Mutating a nanobody against a bacterial response regulator

The target was a bacterial response regulator, or possibly one domain of it. The site lay on its helices, where nonpolar side chains sat among charged ones, most of them acidic.

Target sequence: MEKTRIMIVEDESKLIMLMEEVLSDVGYYICKSVTSGEEAIKSVEQEKPDIILMDIDLNGKMDGIEAAREIRSRFSIPIIFLTGHKDKETKERAKFVEPSGYFIKPVEFEDLKLKIDNILLSIKKR

The starting binder was a 124-residue nanobody: QVQLVESGGGLVQAGGSLRLSCAASRRDFIVLSFAWFRQAPGKEREFVAKIRWPLGRTTYGDSVKGRFTISRDNAEYLVYLQMDSLKPEDTAVYYCAAKLIVDAGGGPRREYYWGQGTQVTVSS

Here is the predicted structure of the unmutated complex.
């Protein structure tokens, strides 16, 4: 049985390394980790992830919501947002992308795992 | 520099219990896991137990499953090994090990640390 392929989009190297360790430990495969929205858009077609974990605050000129919009316009891959922002404005901006999940950092990894598994189950039932 | 210090070892009769502790200092690092290993004279080092951050998931070696329990303090840098129903076969030097992310000037990297070990002797 093939492991779930996850792409991580996050500009904090320590958090990437932590997420890679934890998510691999619970049975997922991290197919790619990138640090910018531009890199995420470029990588999606080649890496073909089952799910994208997208930090909203990214280095560069494109934030995670903008990157998610671009990816959504070309691919049907579920996107879960991670963010340090608690404000309503950011959440409302993210809503228009129709993300599959939205988590405030620090992330409860058990909750993240459940969300990922539920998303994948719902896709397989179609 | 990270330093791991084990304590709680000693002599105990078969059927008894001991509790080992492992303490680490916190500096610019993130904990990924702590583990206990043991080595008896003339034998290879054997995995005993591991606890992973942040979820606290545990894994045990087959020879100790059901008798040993690894746990951690809420302070997150103090790890315990509760050893119950001890057997003479459990006699060994017990080592604490840690897998950490260290940020040392050149960027973050995964590093592994070992304690000096503590002797556990189980008499029949």
């Amino acid at each position: 049985m093939e492991k779930t392929r996850i792409m991580i989009v996050e500009d904090e190297s320590k958090l990437i390394m932590l997420m890679e360790e934890v998510l691999s430990d619970v049975g997922y495969y991290i197919c790619k980790s990138v640090t910018s929205g531009e890199e995420a858009i470029k990588s999606v077609e080649q890496e073909k992830p089952d799910i994208i974990l997208m930090d909203i605050d990214l280095n560069g000129k494109m934030d995670g919501i903008e990157a998610a919009r671009e990816i959504r316009s070309r691919f049907s891959i579920p996107i879960i947002f991670l963010t340090g922002h608690k404000d309503k404005e950011t959440k409302e901006r993210a809503k228009f992308v129709e993300p599959s999940g939205y988590f405030i950092k620090p992330v409860e990894f058990e909750d993240l795992k459940l969300k990922i598994d539920n998303i994948l189950l719902s896709i397989k039932k179609r | 520099q990270v330093q791991l210090v084990e304590s709680g070892g000693g002599l105990v009769q078969a059927g008894g219990s001991l509790r080992l502790s492992c303490a680490a200092s916190r500096r610019d690092f993130i904990v990924l896991s702590f583990a206990w290993f043991r080595q008896a004279p003339g034998k290879e080092r054997e995995f005993v137990a591991k606890i992973r951050w942040p979820l606290g998931r545990t894994t045990y070696g087959d020879s100790v499953k059901g008798r040993f329990t690894i746990s951690r303090d809420n302070a997150e840098y103090l790890v315990y090994l509760q050893m119950d129903s001890l057997k003479p076969e459990d006699t060994a030097v017990y080592y604490c090990a840690a897998k950490l992310i260290v940020d040392a000037g050149g960027g973050p990297r995964r590093e592994y640390y070992w304690g000096q070990g503590t002797q556990v002797t189980v008499s029949s």

Residues are numbered sequentially along each chain, without an antibody numbering scheme. Every structure and binding effect described here was computed, and none was measured. Each step was made on the baseline, the best design up to that point, and all mutations were in the binder.

The first step changed leucine 100 to alanine in CDR3, where the leucine had no steady contact with the target. The mutation was predicted to make the nanobody bind no differently, and the baseline stayed. Alanine made no steady contact either, suggesting that the larger side chain had contributed little.

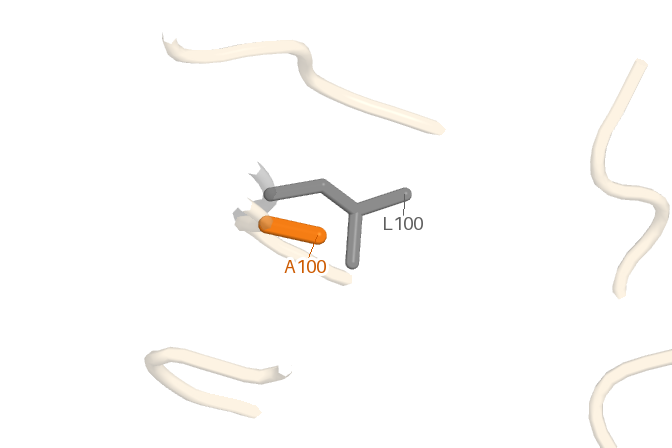
Leucine 100 to alanine, with no target residue near enough to draw; close-ups show old side chains in gray, new ones in orange and target residues in blue. Only one of the repeated predictions is pictured each time, with dashes for its possible hydrogen bonds; the text goes by what most predictions agree on, which may be fewer bonds.

Step 2 changed isoleucine 30 to arginine in CDR1. The isoleucine had rested against target Lys14. All told, the variant was predicted to bind far more weakly and was dropped. It could not be placed reliably on the target. Putting a positive charge beside a lysine, in place of a nonpolar contact, was a plausible cause.

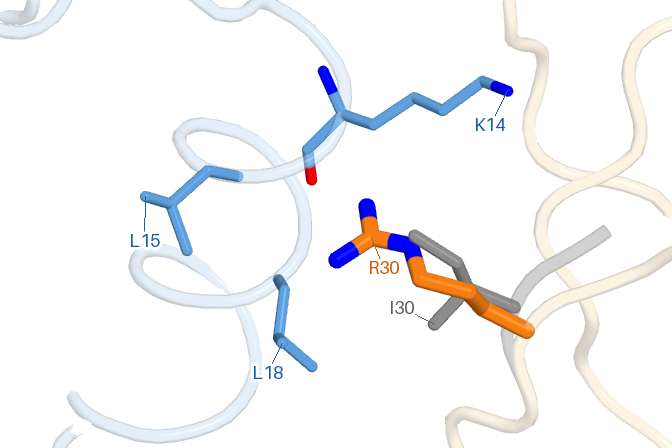
Isoleucine 30 to arginine, overlaid on the baseline pose near target Lys14, Leu15 and Leu18.

Step 3 changed arginine 52 to methionine in CDR2. The arginine had lain against target Asp25 and formed a salt bridge with it. The variant gave a gain in predicted affinity and became the baseline. Met52 touched target Glu21 and Asp25, while binder Pro108 lost contact with target Ser13. Binder Arg57 also paired with Asp25, so a second arginine may have been worth less than a flexible, nonpolar side chain.

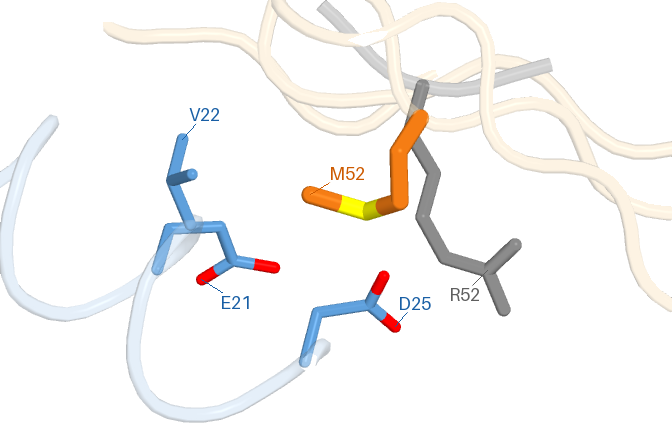
Arginine 52 to methionine, with target Glu21, Val22 and Asp25.

Step 4 combined methionine 52 to arginine with proline 108 to valine and arginine 109 to threonine, the latter two in CDR3. Met52 had touched target Glu21 and Asp25, Pro108 had met target Lys14 and Met17, and Arg109 had only grazed Met17. The mutations were predicted to make the nanobody bind worse and were discarded. Arg52 regained its salt bridge, Val108 added target Ser13, and Thr109 remained peripheral. Binder Ile101 reached target Leu18, but binder Leu55 lost target Val22. Undoing step 3 probably contributed.

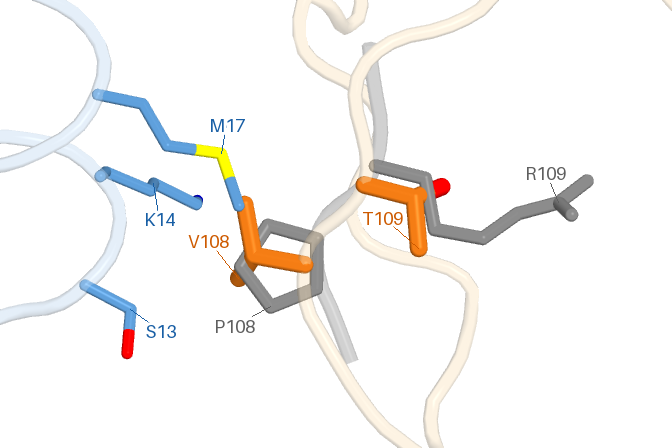
Proline 108 to valine and arginine 109 to threonine, with target Ser13, Lys14 and Met17.

Step 5 changed leucine 32 to phenylalanine in CDR1, leucine 55 to isoleucine in CDR2 and arginine 110 to asparagine in CDR3. Leu32 had touched target Leu18 and Glu21, and Leu55 had covered target Val22, Phe109 and Glu110. Arg110 had lain on target Met17, hydrogen bonded to its backbone and formed salt bridges with target Glu20 and Glu21. Overall, computed binding was much weaker, and the baseline held. No dependable pose emerged. Short, neutral asparagine could hardly replace the arginine's network, though either leucine mutation might also have hurt.

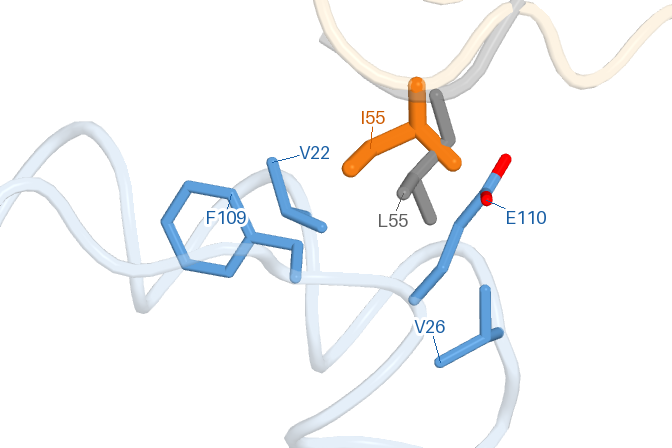
Leucine 55 to isoleucine, overlaid on the baseline pose near target Val22, Val26, Phe109 and Glu110.

Step 6 changed lysine 99 to alanine and isoleucine 101 to lysine, both in CDR3. Lys99 had lain against target Glu21 in a salt bridge, and Ile101 had touched target Met17. The variant showed a large loss in predicted affinity and was dropped. Its placement was uncertain. Removing a charge pair and putting a charge beside nonpolar Met17 could each have been costly.

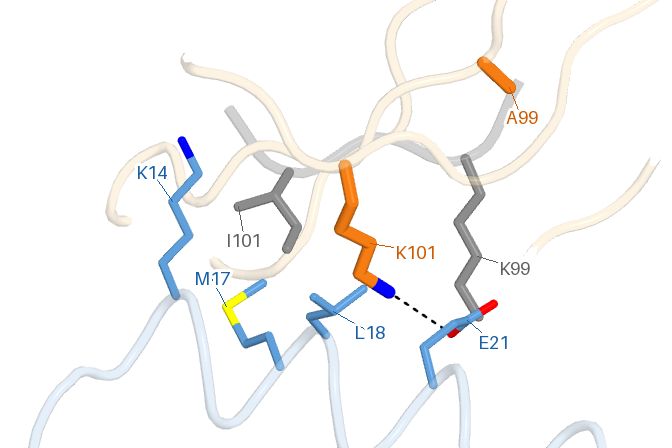
Lysine 99 to alanine and isoleucine 101 to lysine, with target Lys14, Met17, Leu18 and Glu21.

Step 7 changed lysine 99 to glutamate and aspartate 103 to glycine in CDR3. The old residues had formed salt bridges with target Glu21 and Lys14, respectively. The pair was predicted to make binding far worse and was not kept. The modelling yielded no trustworthy complex. Glutamate would be expected to repel Glu21, and glycine had no charge to offer Lys14.

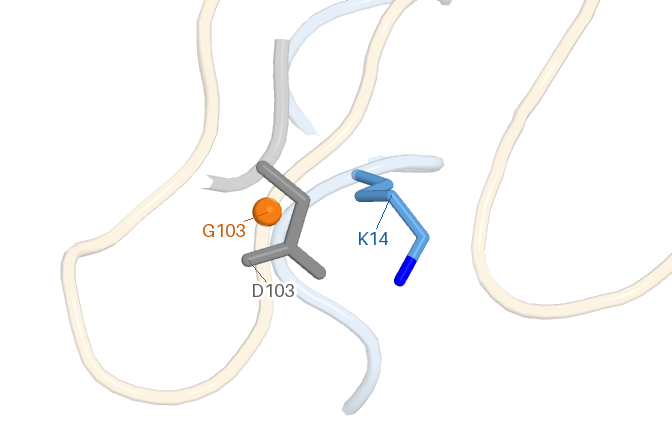
Aspartate 103 to glycine, with target Lys14.

Step 8 changed alanine 104 to isoleucine, at a CDR3 position without steady target contact. On balance, the variant was predicted to bind about as strongly, so the baseline stayed. Ile104 found no lasting partner, and binder Asp103 lost its contact and salt bridge with target Lys14. That bridge therefore seemed dispensable, at least in this setting.

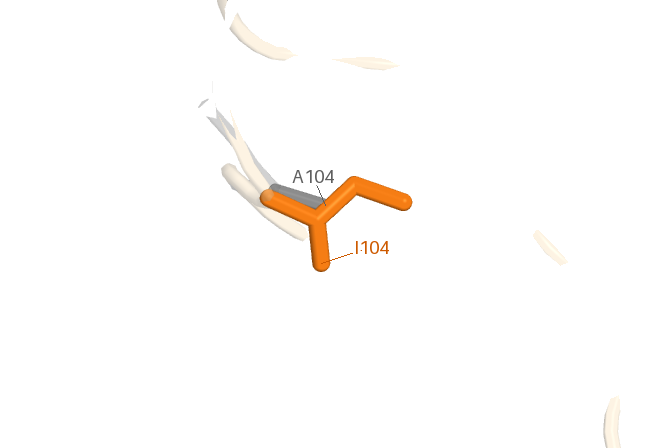
Alanine 104 to isoleucine, with no target residue close enough to show.

Step 9 changed methionine 52 to arginine, arginine 57 to serine in CDR2, and isoleucine 101 to valine. Met52 had touched target Glu21 and Asp25, Arg57 had paired with Asp25, and Ile101 had met target Met17. The variant suffered a large loss in predicted affinity and was set aside. No reliable pose was found. An arginine at 52 apparently could not make up for losing Arg57 and shortening Ile101 together.

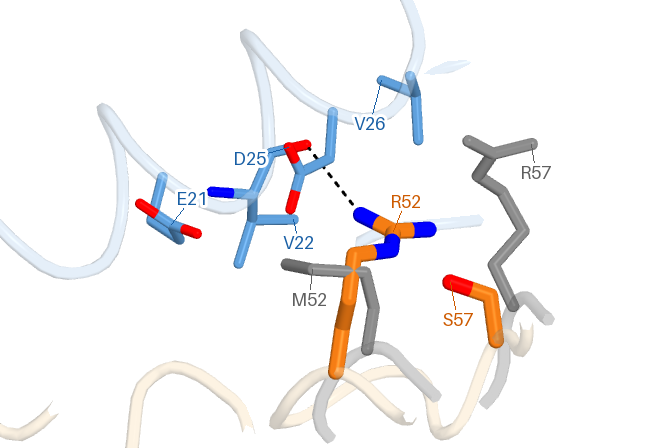
Methionine 52 to arginine and arginine 57 to serine, with target Glu21, Val22, Asp25 and Val26.

Step 10 changed phenylalanine 29 to tyrosine and phenylalanine 34 to methionine in CDR1, and proline 54 to valine in CDR2. Neither phenylalanine had steadily touched the target, while Pro54 had rested on target Val22. The mutations were predicted to make the nanobody bind better, and all were carried forward. Val54 touched both Val22 and target Phe109, as the proline had in the starting design. Tyr29 and Met34 stayed off the interface. Better nonpolar packing was a reasonable explanation, but indirect effects from CDR1 could not be excluded.

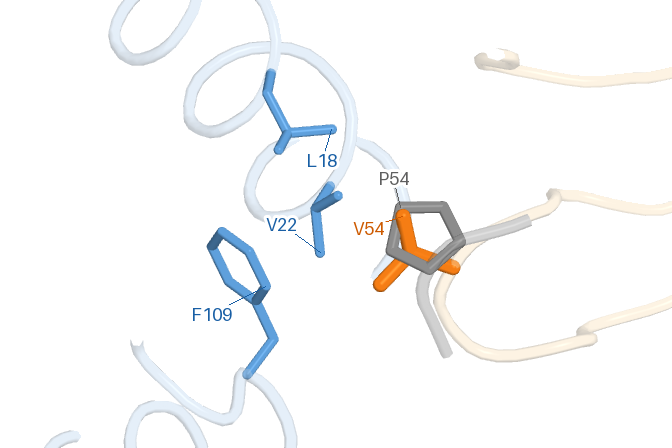
Proline 54 to valine, with target Leu18, Val22 and Phe109.

Step 11 changed isoleucine 101 to methionine and proline 108 to valine. Both old residues had touched target Met17, and the proline had also met target Lys14. All told, the variant was predicted to bind more weakly and was dropped. Met101 spread across Lys14, Met17 and target Leu18, Val108 added target Ser13, and binder Leu32 and Arg57 gained contacts. However, binder Ile30 lost Lys14, Leu32 lost Leu18, and Lys99 no longer lay against target Glu21. The new contacts may have come at the expense of a better overall fit.

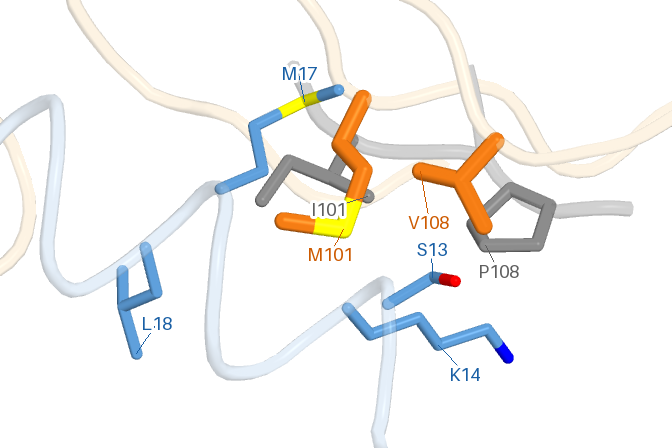
Isoleucine 101 to methionine and proline 108 to valine, with target Ser13, Lys14, Met17 and Leu18.

Step 12 changed valine 31 to leucine in CDR1 and leucine 100 to alanine. Neither old residue had a steady target contact. The variant brought a gain in predicted affinity and became the baseline. The new residues also stayed off the target, and binder Leu32 lost target Leu18, so the contacts did not explain the result. Ala100 had been neutral in an earlier background, but Leu31 was never tried alone.

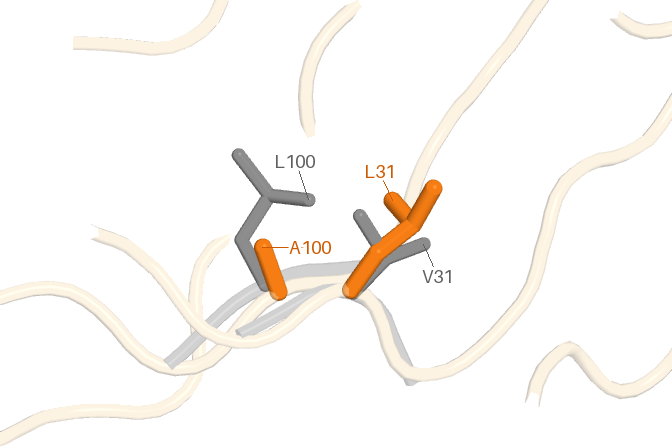
Valine 31 to leucine and leucine 100 to alanine, with no target residue within drawing range.

Step 13 changed methionine 52 to glutamine, leucine 55 to phenylalanine and arginine 110 to methionine. Met52 had touched target Asp25, Leu55 had covered target Val22, Phe109 and Glu110, and Arg110 had held target Met17, Glu20 and Glu21. The mutations were predicted to make binding far worse and were discarded. Gln52 still touched Asp25, and Phe55 added target Val26 and Lys113, but Met110 merely brushed Met17 and Glu21. Losing the arginine's salt bridges and backbone hydrogen bond probably outweighed the wider aromatic contact.

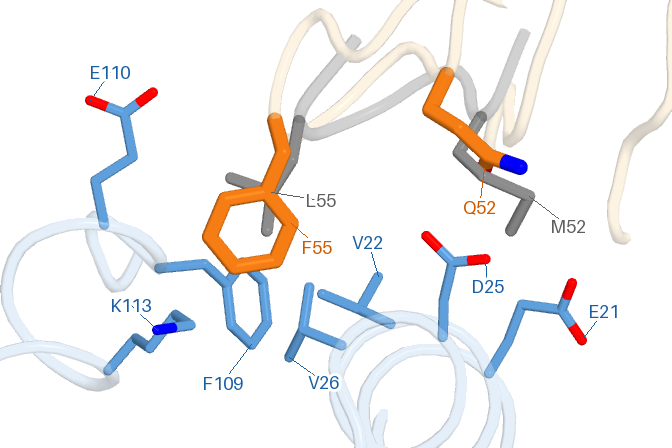
Methionine 52 to glutamine and leucine 55 to phenylalanine, with target Val22, Asp25, Val26, Phe109, Glu110 and Lys113.

Step 14 changed isoleucine 30 to asparagine, leucine 55 to tyrosine and arginine 57 to tyrosine. Ile30 had touched target Lys14, Leu55 had covered target Val22, Phe109 and Glu110, and Arg57 had paired with target Asp25. Taken together, the variant was expected to bind much more weakly, and the baseline held. Asn30 hardly reached Lys14, Tyr55 traded Glu110 for target Leu18, and Tyr57 moved to target Val26, Phe109 and Glu110. Binder Lys50 took over the bridge to Asp25, while binder Leu32, Met52 and Val54 lost their former partners. The bulky rings may have forced a less favorable seating.

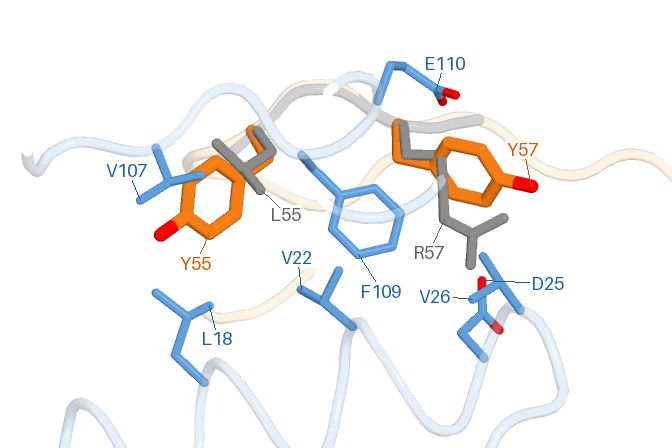
Leucine 55 to tyrosine and arginine 57 to tyrosine, with the old binder overlaid on the new pose near target Leu18, Val22, Asp25, Val26, Phe109 and Glu110.

Step 15 changed methionine 52 to asparagine and arginine 109 to glutamine. Met52 had touched target Asp25, and Arg109 had grazed target Met17. The variant showed a steep loss in predicted affinity and was dropped. Asn52 hydrogen bonded to Asp25, Gln109 remained marginal, and binder Arg57 reached target Val26, but binder Arg110 lost its bridge to target Glu21. That loss, poorer packing at 52 or less positive charge facing an acidic site could all have contributed.

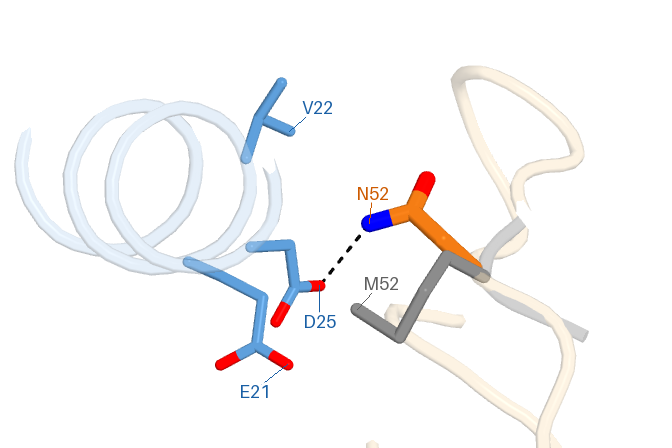
Methionine 52 to asparagine, with target Glu21, Val22 and Asp25.

Step 16 changed lysine 99 to tyrosine, isoleucine 101 to histidine and proline 108 to isoleucine. Lys99 had paired with target Glu21, Ile101 had touched target Met17 and Leu18, and Pro108 had met target Ser13, Lys14 and Met17. The mutations were predicted to make the nanobody bind far worse and were not kept. The binding position was unresolved. Together they removed a charge, made a nonpolar contact more polar and gave up proline's rigidity, any of which might have unsettled CDR3.

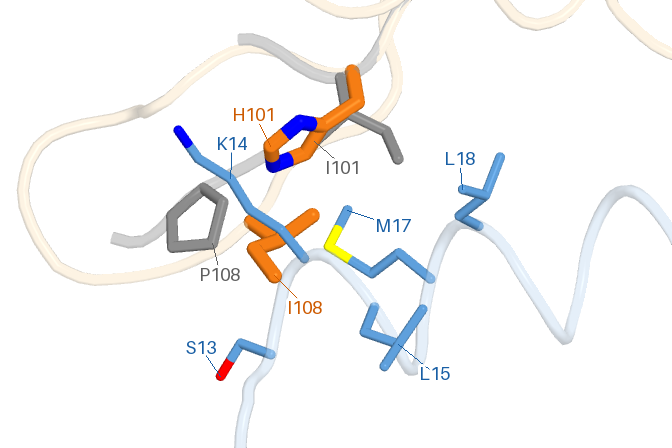
Isoleucine 101 to histidine and proline 108 to isoleucine, overlaid on the baseline pose near target Ser13, Lys14, Met17 and Leu18.

Step 17 changed arginine 57 to asparagine and aspartate 103 to tyrosine. The old residues had formed salt bridges with target Asp25 and Lys14, respectively. In sum, modelled binding was far weaker, and the baseline stayed. Asn57 hydrogen bonded to Asp25 and Tyr103 lay against Lys14, but neutral contacts apparently could not replace both charge pairs. Step 8 hinted that the bridge from Arg57 was the greater loss.

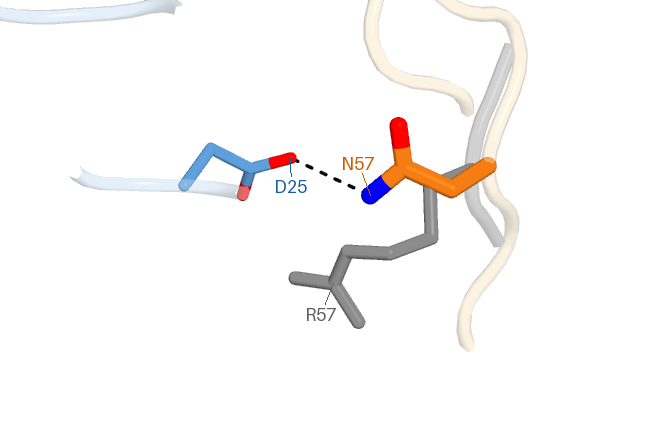
Arginine 57 to asparagine, with target Asp25.

Step 18 changed isoleucine 101 to lysine and arginine 109 to isoleucine. Ile101 had touched target Met17 and Leu18, whereas Arg109 had only skimmed Met17. The variant gave a large loss in predicted affinity and was dropped. No credible pose was obtained. As in step 6, lysine probably suited this nonpolar patch poorly, though it was never tested alone.

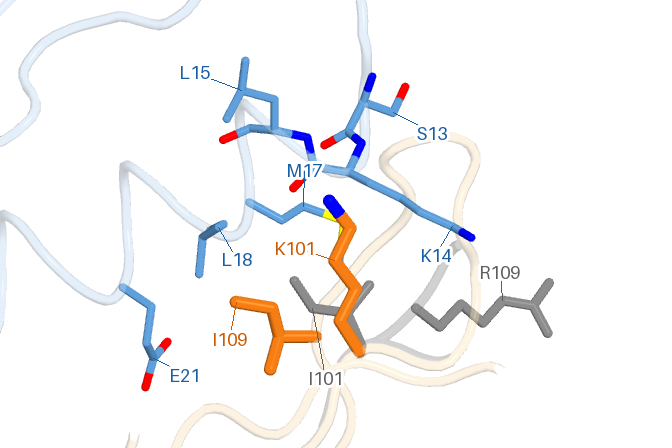
Isoleucine 101 to lysine and arginine 109 to isoleucine, overlaid on the baseline pose near target Lys14, Met17, Leu18 and Glu21.

The best design was the baseline from step 12, carrying Tyr29, Leu31, Met34, Met52, Val54 and Ala100. It was predicted to bind far better than the starting nanobody, with moderate confidence in the modelled interface.

Final sequence: QVQLVESGGGLVQAGGSLRLSCAASRRDYILLSMAWFRQAPGKEREFVAKIMWVLGRTTYGDSVKGRFTISRDNAEYLVYLQMDSLKPEDTAVYYCAAKAIVDAGGGPRREYYWGQGTQVTVSS

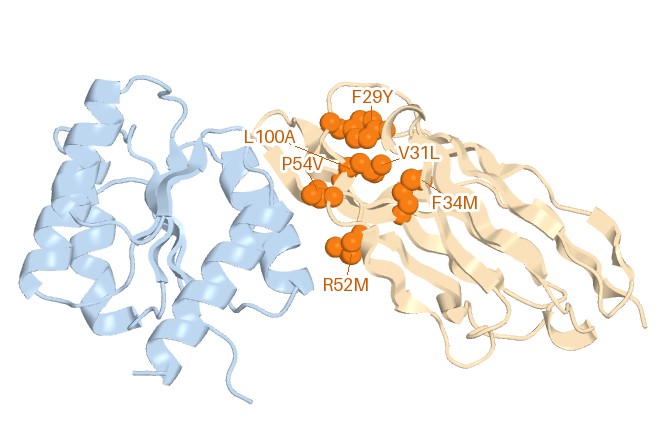
The whole final complex, with the target in pale blue, the binder in pale orange and side chains that differ from the start as orange spheres.

The predictions favored a binder that matched the target's acidic residues with long, positive side chains: Arg110 at target Glu20, Glu21 and the Met17 backbone, Lys99 at Glu21, and Arg57 at Asp25. Around these they favored nonaromatic, nonpolar side chains: Ile30 against target Lys14, Leu32 against Glu21, Met52 beside Asp25, Val54 and Leu55 on Val22 and Phe109, and Ile101 and Pro108 around Met17. The bridge from binder Asp103 to target Lys14 looked less essential, and binder positions 100 and 104 tolerated the single mutations tried.

The predictions argued against removing those positive anchors, placing charged or polar residues at binder positions 30 and 101, and putting aromatic rings at 55 and 57. Most of this evidence came from combined mutations, and only the preferences for isoleucine over arginine at 30 and methionine over arginine at 52 were isolated. Added contacts did not make up for disturbing existing ones, while mutations off the interface could still improve predicted binding.